# Editing a nanobody against a Clostridium DUF2812 protein

A phenylalanine in a loop of the target, a DUF2812 domain-containing protein from Clostridium beijerinckii, lay where the starting nanobody's CDR1, CDR3 and framework met. Nearby, target lysines faced aspartates in CDR2. Every structure and binding outcome described here came from computation rather than experiment.

Target sequence: MFGTKYIMSKGLSFAEYEEMQMLSEYASRGWKLEKFAFMGYKLKKAEPEKLQYALDYRINPDEEYFSYFNEAGWTNVCSIGNIIHIFSAPEGTKKFILIMILK

Starting nanobody: QVQLQESGGGLVQAGGSLRLSCAASGGISSSYDMAWFRQAPGKAREFAAGINAEDGDLDYEDSVKGRFTISRDNAKNTMYLQMNSLKPEDTAVYYCAAVRIPFNPFQGPAEGIQYWGKGTQVTVSS

Predicted structure:
């Protein structure tokens, strides 16, 4: 019906990996992450896509921070408080954790 | 220091309408995301609708979309929930909630929501 969906987060301390996988599953079914919402996520209806999602913590990053990931195939999707940043990349892109280590 | 007080609950027949109010005190209007939660008998407290403090963006749980409308009057420091086409499954205690922005994404709702109202009962008879 409406082209949006809300999903509450369980809290990233214990569920970060699980929630990034959940976002990937929703994207494969045509619901792509748009932004953070009230203690959770807002998804938008879109063409199904095989995406990976990952999260990084960086307080008040500069443009080089985002460019570093973007050049590796990871695009910033949304952020909260300029502190927590969610990125997406097509399935098959070099894993986010490997890119973080090389920084 | 911040207090939330719900009102407007009551008994209503299925298909009816109610408007809930959440009066906030203590300077909450522009620094907090606000939401309505509800807790049906024997169930966990669940998100119903929320409003973003910065851009006014609205979010709804799927089961209430098209029937409930959340709004805020910043001049009165009051949030509203207009509930139309009520169903017996909407029977619950309704709570308003507030979380300081930016919220701490490492916490779940039980730990991360800073202020809860006392709740107001909504009962929808068939």
């Amino acid at each position: 019906m409406f082209g949006t969906k809300y999903i509450m987060s369980k809290g990233l301390s214990f569920a970060e990996y699980e929630e990034m996988q959940m976002l990937s599953e929703y994207a494969s079914r045509g619901w792509k992450l748009e932004k953070f919402a009230f203690m959770g996520y807002k998804l938008k209806k879109a063409e199904p896509e095989k995406l990976q999602y990952a999260l990084d913590y960086r307080i008040n990053p500069d443009e080089e921070y985002f460019s570093y990931f973007n050049e590796a195939g990871w695009t910033n999707v949304c952020s909260i408080g300029n502190i927590i940043h969610i990125f997406s990349a097509p399935e098959g892109t070099k894993k986010f954790i490997l890119i973080m280590i090389l920084k | 220091q911040v207090q939330l007080q719900e009102s407007g609950g009551g008994l209503v027949q299925a298909g009816g309408s109610l408007r809930l109010s959440c009066a906030a005190s203590g300077g909450i209007s522009s620094s907090y995301d606000m939401a309505w939660f509800r807790q049906a008998p024997g169930k966990a407290r669940e998100f119903a609708a929320g409003i973003n403090a910065e851009d006014g963006d609205l979010d709804y749980e799927d089961s209430v979309k098209g029937r409930f409308t959340i709004s805020r009057d910043n001049a009165k420091n009051t949030m509203y929930l207009q509930m139309n086409s009520l169903k017996p499954e909407d029977t619950a205690v309704y709570y308003c909630a507030a979380v300081r922005i930016p919220f701490n994404p490492f916490q779940g709702p039980a730990e991360g929501i800073q202020y809860w109202g006392k709740g107001t009962q909504v009962t929808v008879s068939s």

Numbering is sequential along each chain, with no antibody scheme. Each variant was made from the parent, the best design up to that point, and residues are the nanobody's unless assigned to the target.

## A35Y and V99Y

A35 in CDR1 rested against target F38, and V99 in CDR3 against target F38 and M39. The variant's predicted affinity came out far behind the parent's. No reliable pose emerged, possibly because two tyrosines left too little room for the target loop.

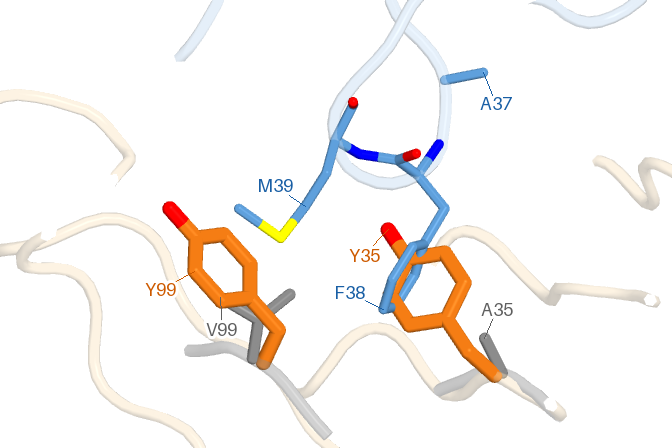
A35Y and V99Y are overlaid on the parent's pose near target F38 and M39, with old side chains gray, new ones orange and target residues blue. These views use one predicted model apiece and draw its polar contacts as dashes; some don't hold up in repeat predictions, and the text doesn't count them.

## L58N and P105I

L58 in CDR2 hydrogen-bonded through its backbone to target K42. P105 in CDR3 touched target L12 and I84 and shared a backbone hydrogen bond with the former. In the model, the edits helped binding, and both were carried forward.

Both backbone bonds survived, and I105 lay against target S9, L12, F36 and M39. Elsewhere, E54 gained a hydrogen bond to the backbone of target G81. Branched isoleucine probably filled this largely hydrophobic patch better than proline, although neither edit was tested alone.

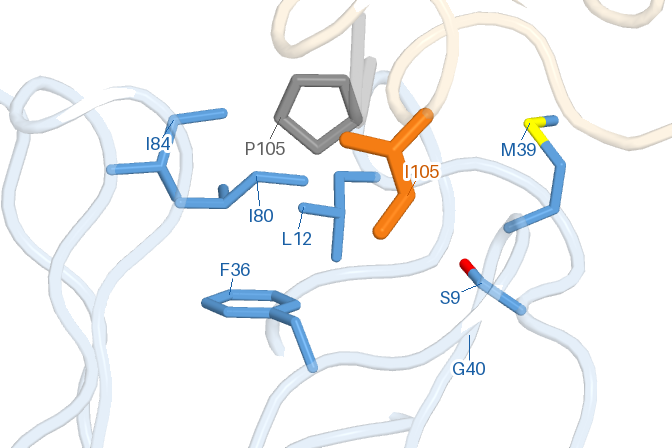
P105I is shown among target S9, L12, F36 and M39.

## F106Y and Q107Y

In CDR3, F106 made backbone hydrogen bonds with target L12 and S13 and contacted target L12, Y57 and I84. Q107 only grazed target K10, G11 and F14. The predicted effect on binding was unfavorable.

Y106 kept the backbone bonds but leaned on target S13 and Y57, no longer packing against target L12 or I84. Framework F37 also lost target M8. Reduced hydrophobic contact may have contributed.

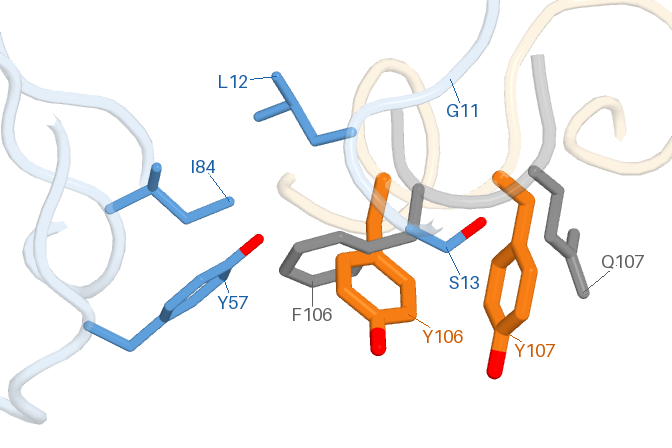
F106Y and Q107Y appear beside target L12, S13, Y57 and I84.

## D59G and G112A

D59 in CDR2 lay against target Y6 and formed a salt bridge with target K42, while G112 in CDR3 skimmed target M39. Set against the parent, this variant fell far behind in computed affinity.

G59 had no side chain to make the bridge, and F37 parted from target M8 and F38. Losing the charge pair plausibly mattered, though G112A may have shared the blame.

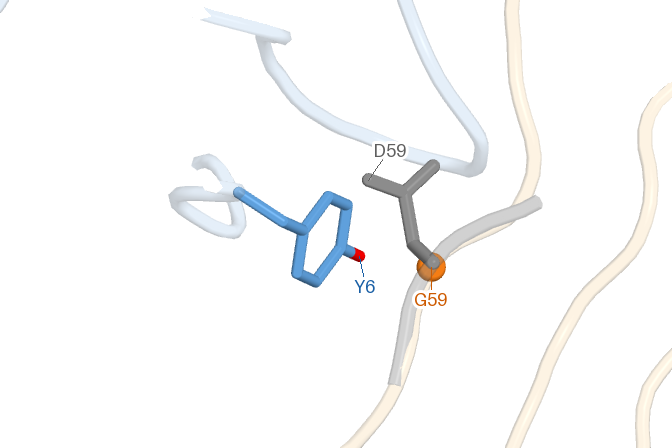
D59G is shown near target Y6, with the parent overlaid on the new pose.

## P102A and G108T

In CDR3, P102 sat against target I80, G81, I83 and I84, and G108 brushed target S9 to G11 and M39. The pair was predicted to hurt binding badly.

The pose shifted, and neither new residue held a lasting contact. Rigid proline and flexible glycine both shape loops, so either replacement could have distorted CDR3.

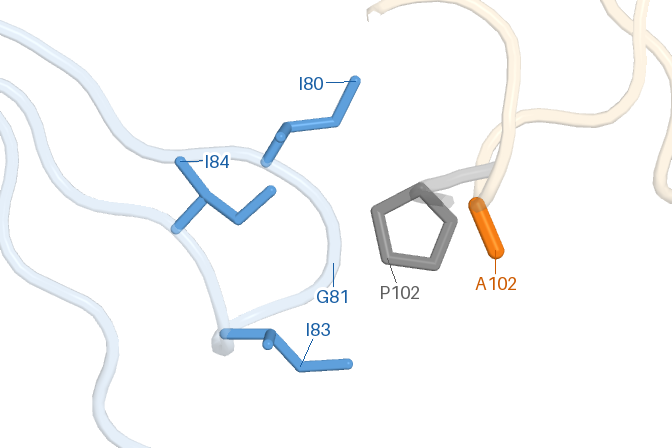
P102A is drawn with target I80, G81, I83 and I84.

## V99A, F106Y and Q107Y

The earlier tyrosine pair was combined with trimming V99, which touched target F38 and M39. As before, F106 met target L12, S13, Y57 and I84, and Q107 made only glancing contact. The expected effect on binding was favorable, and this variant became the parent.

A99 touched only target F38, and the tyrosines sat much as they had previously. Because the pair alone had set the same parent back, the difference traced to V99A. A smaller side chain may have eased crowding beside the target loop.

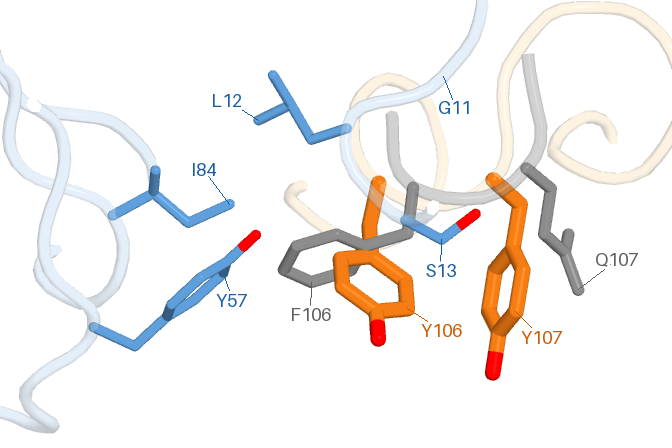
F106Y and Q107Y are shown with target G11, L12, S13 and Y57.

## D59F, I101N and Y106T

D59 paired with target K42; in CDR3, I101 touched target I80, and Y106 lay on target S13 and Y57. Modelled affinity came out far below the parent's.

F59 contacted target Y6, A37 and K42 without a salt bridge. N101 still reached target I80, while T106 kept only its backbone bonds. The new packing apparently could not make up for a lost charge pair and the missing ring at 106.

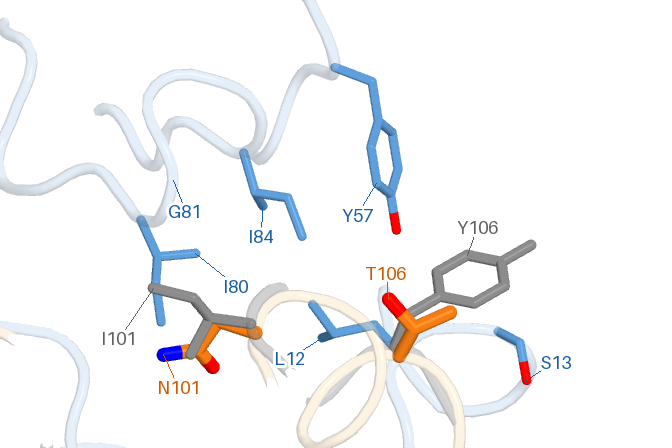
Y106T and I101N appear near target S13, Y57 and I80.

## D33Y, M34D and G50L

D33 in CDR1 pressed against target F38, which neighboring M34 and CDR2's G50 scarcely reached. When binding was computed, these edits hurt it severely.

Y33 and L50 both contacted target F38, but framework F47 lost target Y6, M8 and F38, suggesting that the added bulk displaced it. D34 made no lasting contact and put a charge at a position usually buried in nanobodies.

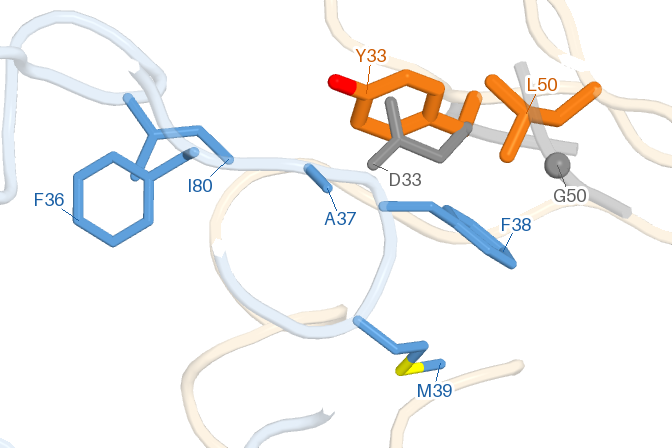
D33Y and G50L are drawn with target A37, F38 and M39.

## D57E and I105L

D57 in CDR2 formed salt bridges with target K35 and K42, and I105 nestled among target S9, L12, F36, M39, G40 and Y41. The predicted effect on binding was strongly unfavorable.

E57 kept both bridges, whereas L105 lost target S9, G40 and Y41. Side-chain shape at 105 may therefore have mattered, although the longer acid could have carried its own cost.

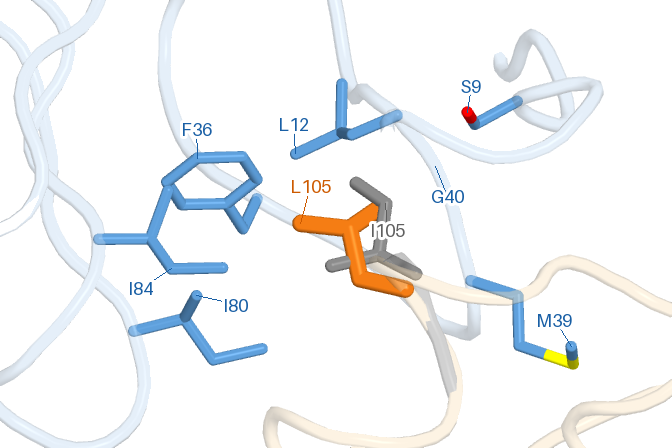
I105L is shown among target S9, L12, F36, M39 and G40.

## E54V and D59W

E54 in CDR2 touched target I80 and hydrogen-bonded to the backbone of target G81, while D59 bridged to target K42. The variant trailed the parent by a wide margin in predicted affinity.

V54 fell out of contact, and W59 lay on target Y6, A37 and F38 with no bridge. Giving up two polar anchors was the likely cost.

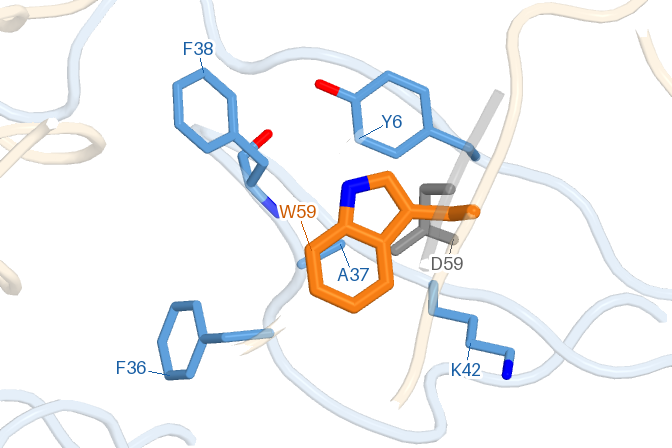
D59W appears beside target Y6, A37, F38 and K42.

## D59F and I105F

Phenylalanines replaced D59, the partner of target K42, and I105, which occupied the patch around target L12 and F36. The edits greatly weakened modelled binding.

F105 reached the same target residues as isoleucine, while F59 touched target K35, A37 and K42 but could not balance the lysines' charge. The missing salt bridge was the more visible suspect, though the ring at 105 may also have fitted poorly.

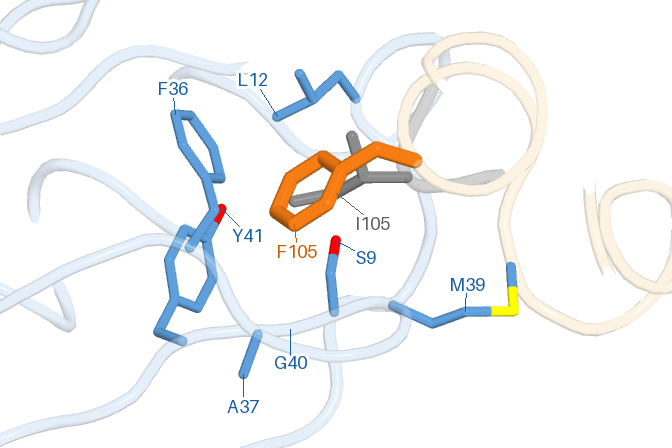
I105F is drawn among target L12, F36, M39 and Y41.

## D33L, I51L and N58Y

D33 contacted target F38; in CDR2, I51 had no regular target partner and N58 just brushed target K42. The computed effect on binding was unfavorable.

L33 retained target F38, L51 stayed out of contact, and the backbone of Y58 bonded to target K42. However, F47 lost target M8, and I105 lost target S9 and Y41, hinting at an indirect cost in how the nanobody sat.

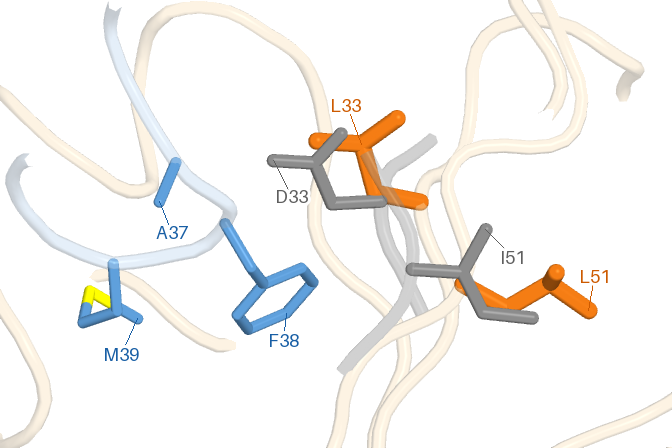
D33L and I51L are shown with target A37, F38 and M39.

## E54V, I105Y and P109I

E54 engaged target I80 and G81, I105 filled the patch by target L12, and P109 in CDR3 rested on target M8, K10 and M39. Predicted affinity ended far behind the parent's.

The nanobody shifted, leaving Y105 and I109 without stable contacts and V54 with only faint ones. The larger side chains may have kept CDR3 from seating.

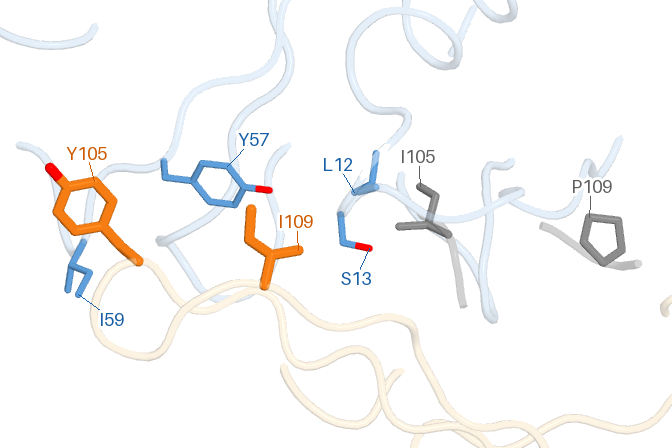
I105Y and P109I appear with target L12, S13, Y57 and I59, with the parent overlaid on the new pose.

## Y106L and G108A

Y106 leaned on target S13 and Y57, and G108 skimmed target S9 to G11 and M39. These edits were predicted to harm binding considerably.

L106 kept the backbone bonds and touched target Y57 and I84, while A108 grazed target K10 and G11. Farther away, F47 lost target M8 and F38. The modest local changes did not readily explain so large a drop.

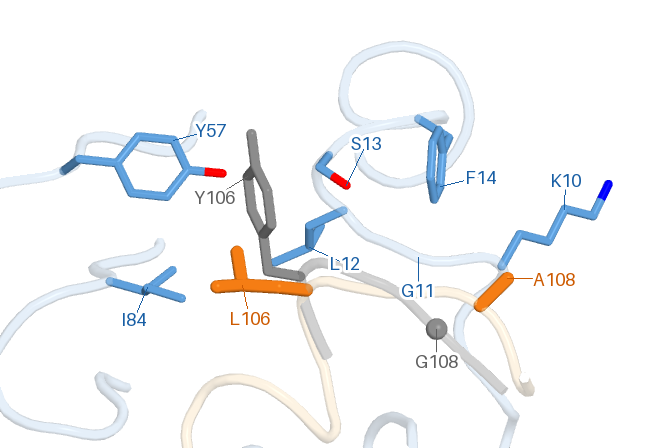
Y106L and G108A are drawn beside target K10, G11, Y57 and I84.

## S29T, N104G and Y106F

S29 in CDR1 had no persistent target contact, N104 in CDR3 lightly met target F38 and M39, and Y106 lay on target S13 and Y57. The modelled effect on binding was favorable, and all three edits passed into the parent.

T29 remained out of contact, G104 grazed target M39, and F106 matched the tyrosine's contacts. D59 additionally reached target A37. Glycine may have relaxed the loop, but the contacts singled out no edit.

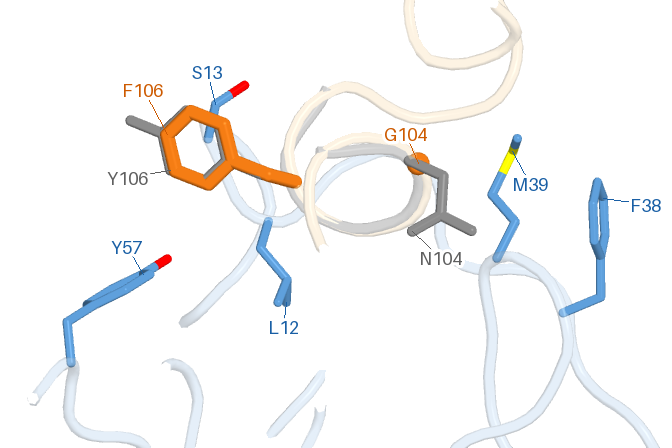
Y106F and N104G are shown near target S13, F38, M39 and Y57.

## G50S, E54A and D59E

G50 hardly reached target F38, E54 bonded to target G81, and D59 met target Y6, A37 and K42. Against the parent, expected affinity came out far lower.

S50 stayed marginal, A54 lost the hydrogen bond, and F47 parted from target M8 and F38. E59 bridged to both target K35 and K42, so retaining charge there was apparently not enough to offset the other changes.

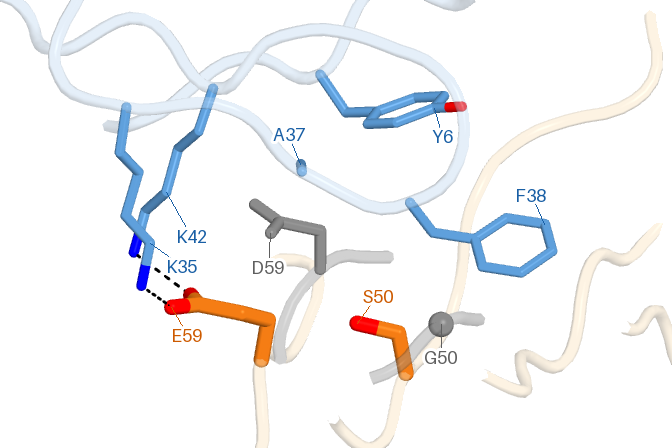
D59E and G50S appear with target K35, F38 and K42.

## D55S, D59L and G104A

In CDR2, D55 and D59 paired with target K35 and K42 respectively, while G104 in CDR3 brushed target M39. Computed binding suffered greatly.

A104 settled against target M39 and L59 against target K42, but S55 lost contact and both salt bridges vanished. Removing two acids opposite the lysines probably outweighed the added packing.

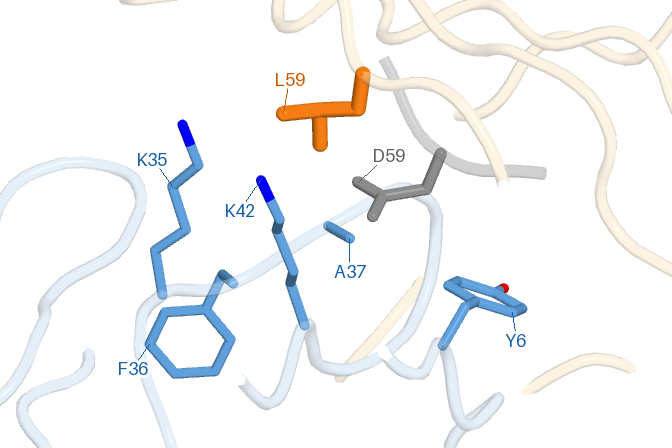
D59L is drawn near target Y6, K35 and K42.

## E54G and G108L

E54 hydrogen-bonded to target G81, and G108 passed lightly over target S9 to G11 and M39. The predicted effect on binding was highly unfavorable.

The pose moved, and neither replacement stayed in contact. As in the other variants that enlarged G108, there may have been too little room for a side chain, though the lost E54 bond could also have contributed.

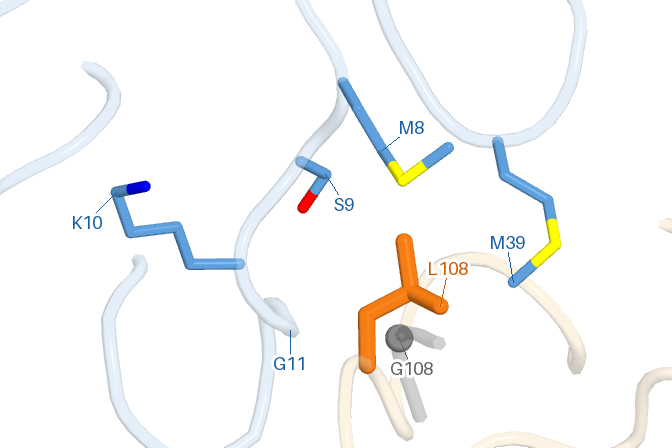
G108L is shown beside target S9, K10, G11 and M39.

## A35F, Y107K and I113L

A35 touched target F38; in CDR3, I113 contacted target F38 and M39, and Y107 grazed target K10, G11 and S13. The variant's modelled affinity fell far short of the parent's.

The complex could not be placed with confidence. This echoed the variant containing A35Y and suggested, without proving, that a ring at 35 competed with target F38 for space.

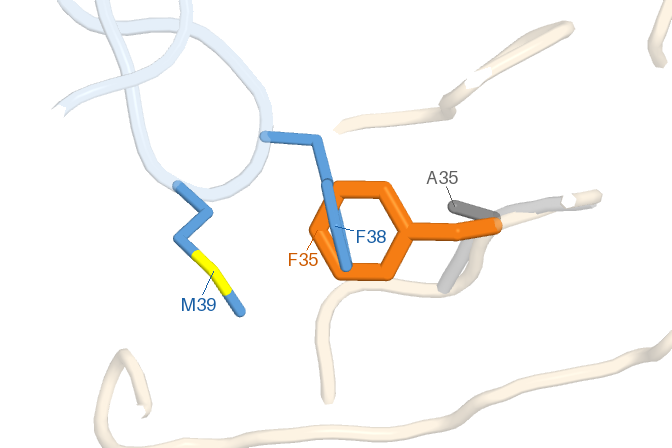
A35F is overlaid on the parent's pose beside target F38 and M39.

## The resulting design

The best design was the S29T, N104G and Y106F variant. It differed from the start by S29T, L58N, V99A, N104G, P105I and Q107Y, position 106 having returned to phenylalanine. Its predicted binding was far better than the starting design's, and its interface was modelled with confidence.

Final nanobody: QVQLQESGGGLVQAGGSLRLSCAASGGITSSYDMAWFRQAPGKAREFAAGINAEDGDNDYEDSVKGRFTISRDNAKNTMYLQMNSLKPEDTAVYYCAAARIPFGIFYGPAEGIQYWGKGTQVTVSS

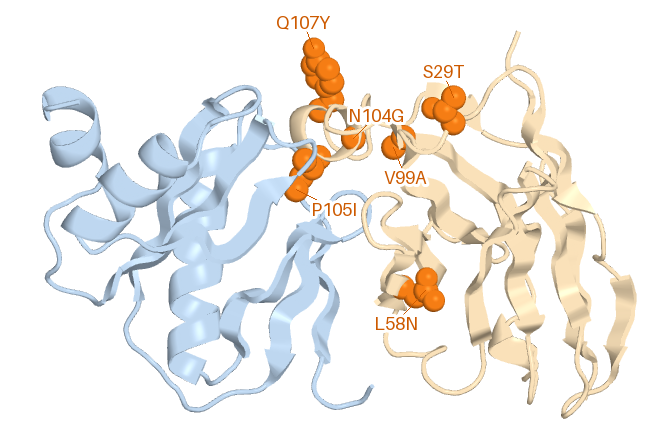
The whole complex is shown with the target pale blue, the nanobody pale orange and side chains that differ from the start as orange spheres.

## What this target wants from a binder

Because edits came in groups, most preferences for single positions were inferences. Around target F38, the predictions favored small alanines at 35 and 99, with D33, F37, F47 and I113 completing the cradle. Opposite target K35 and K42 they favored aspartates at 55, 57 and 59, along with E54 to reach the backbone of target G81.

In CDR3, they favored proline at 102 against target I83 and I84, isoleucine at 105 in the patch around target L12, F36 and M39, and an aromatic ring at 106 beside target Y57. The backbone of 105 and 106 bonded to target L12 and S13, while glycine at 108 and proline at 109 accompanied a well-seated loop.

The predictions argued against adding bulk at 33, 35 or 50, giving 108 any side chain, or exchanging I105 for leucine or an aromatic. Every variant that replaced one of the CDR2 acids also fared far worse, even when the charge was kept.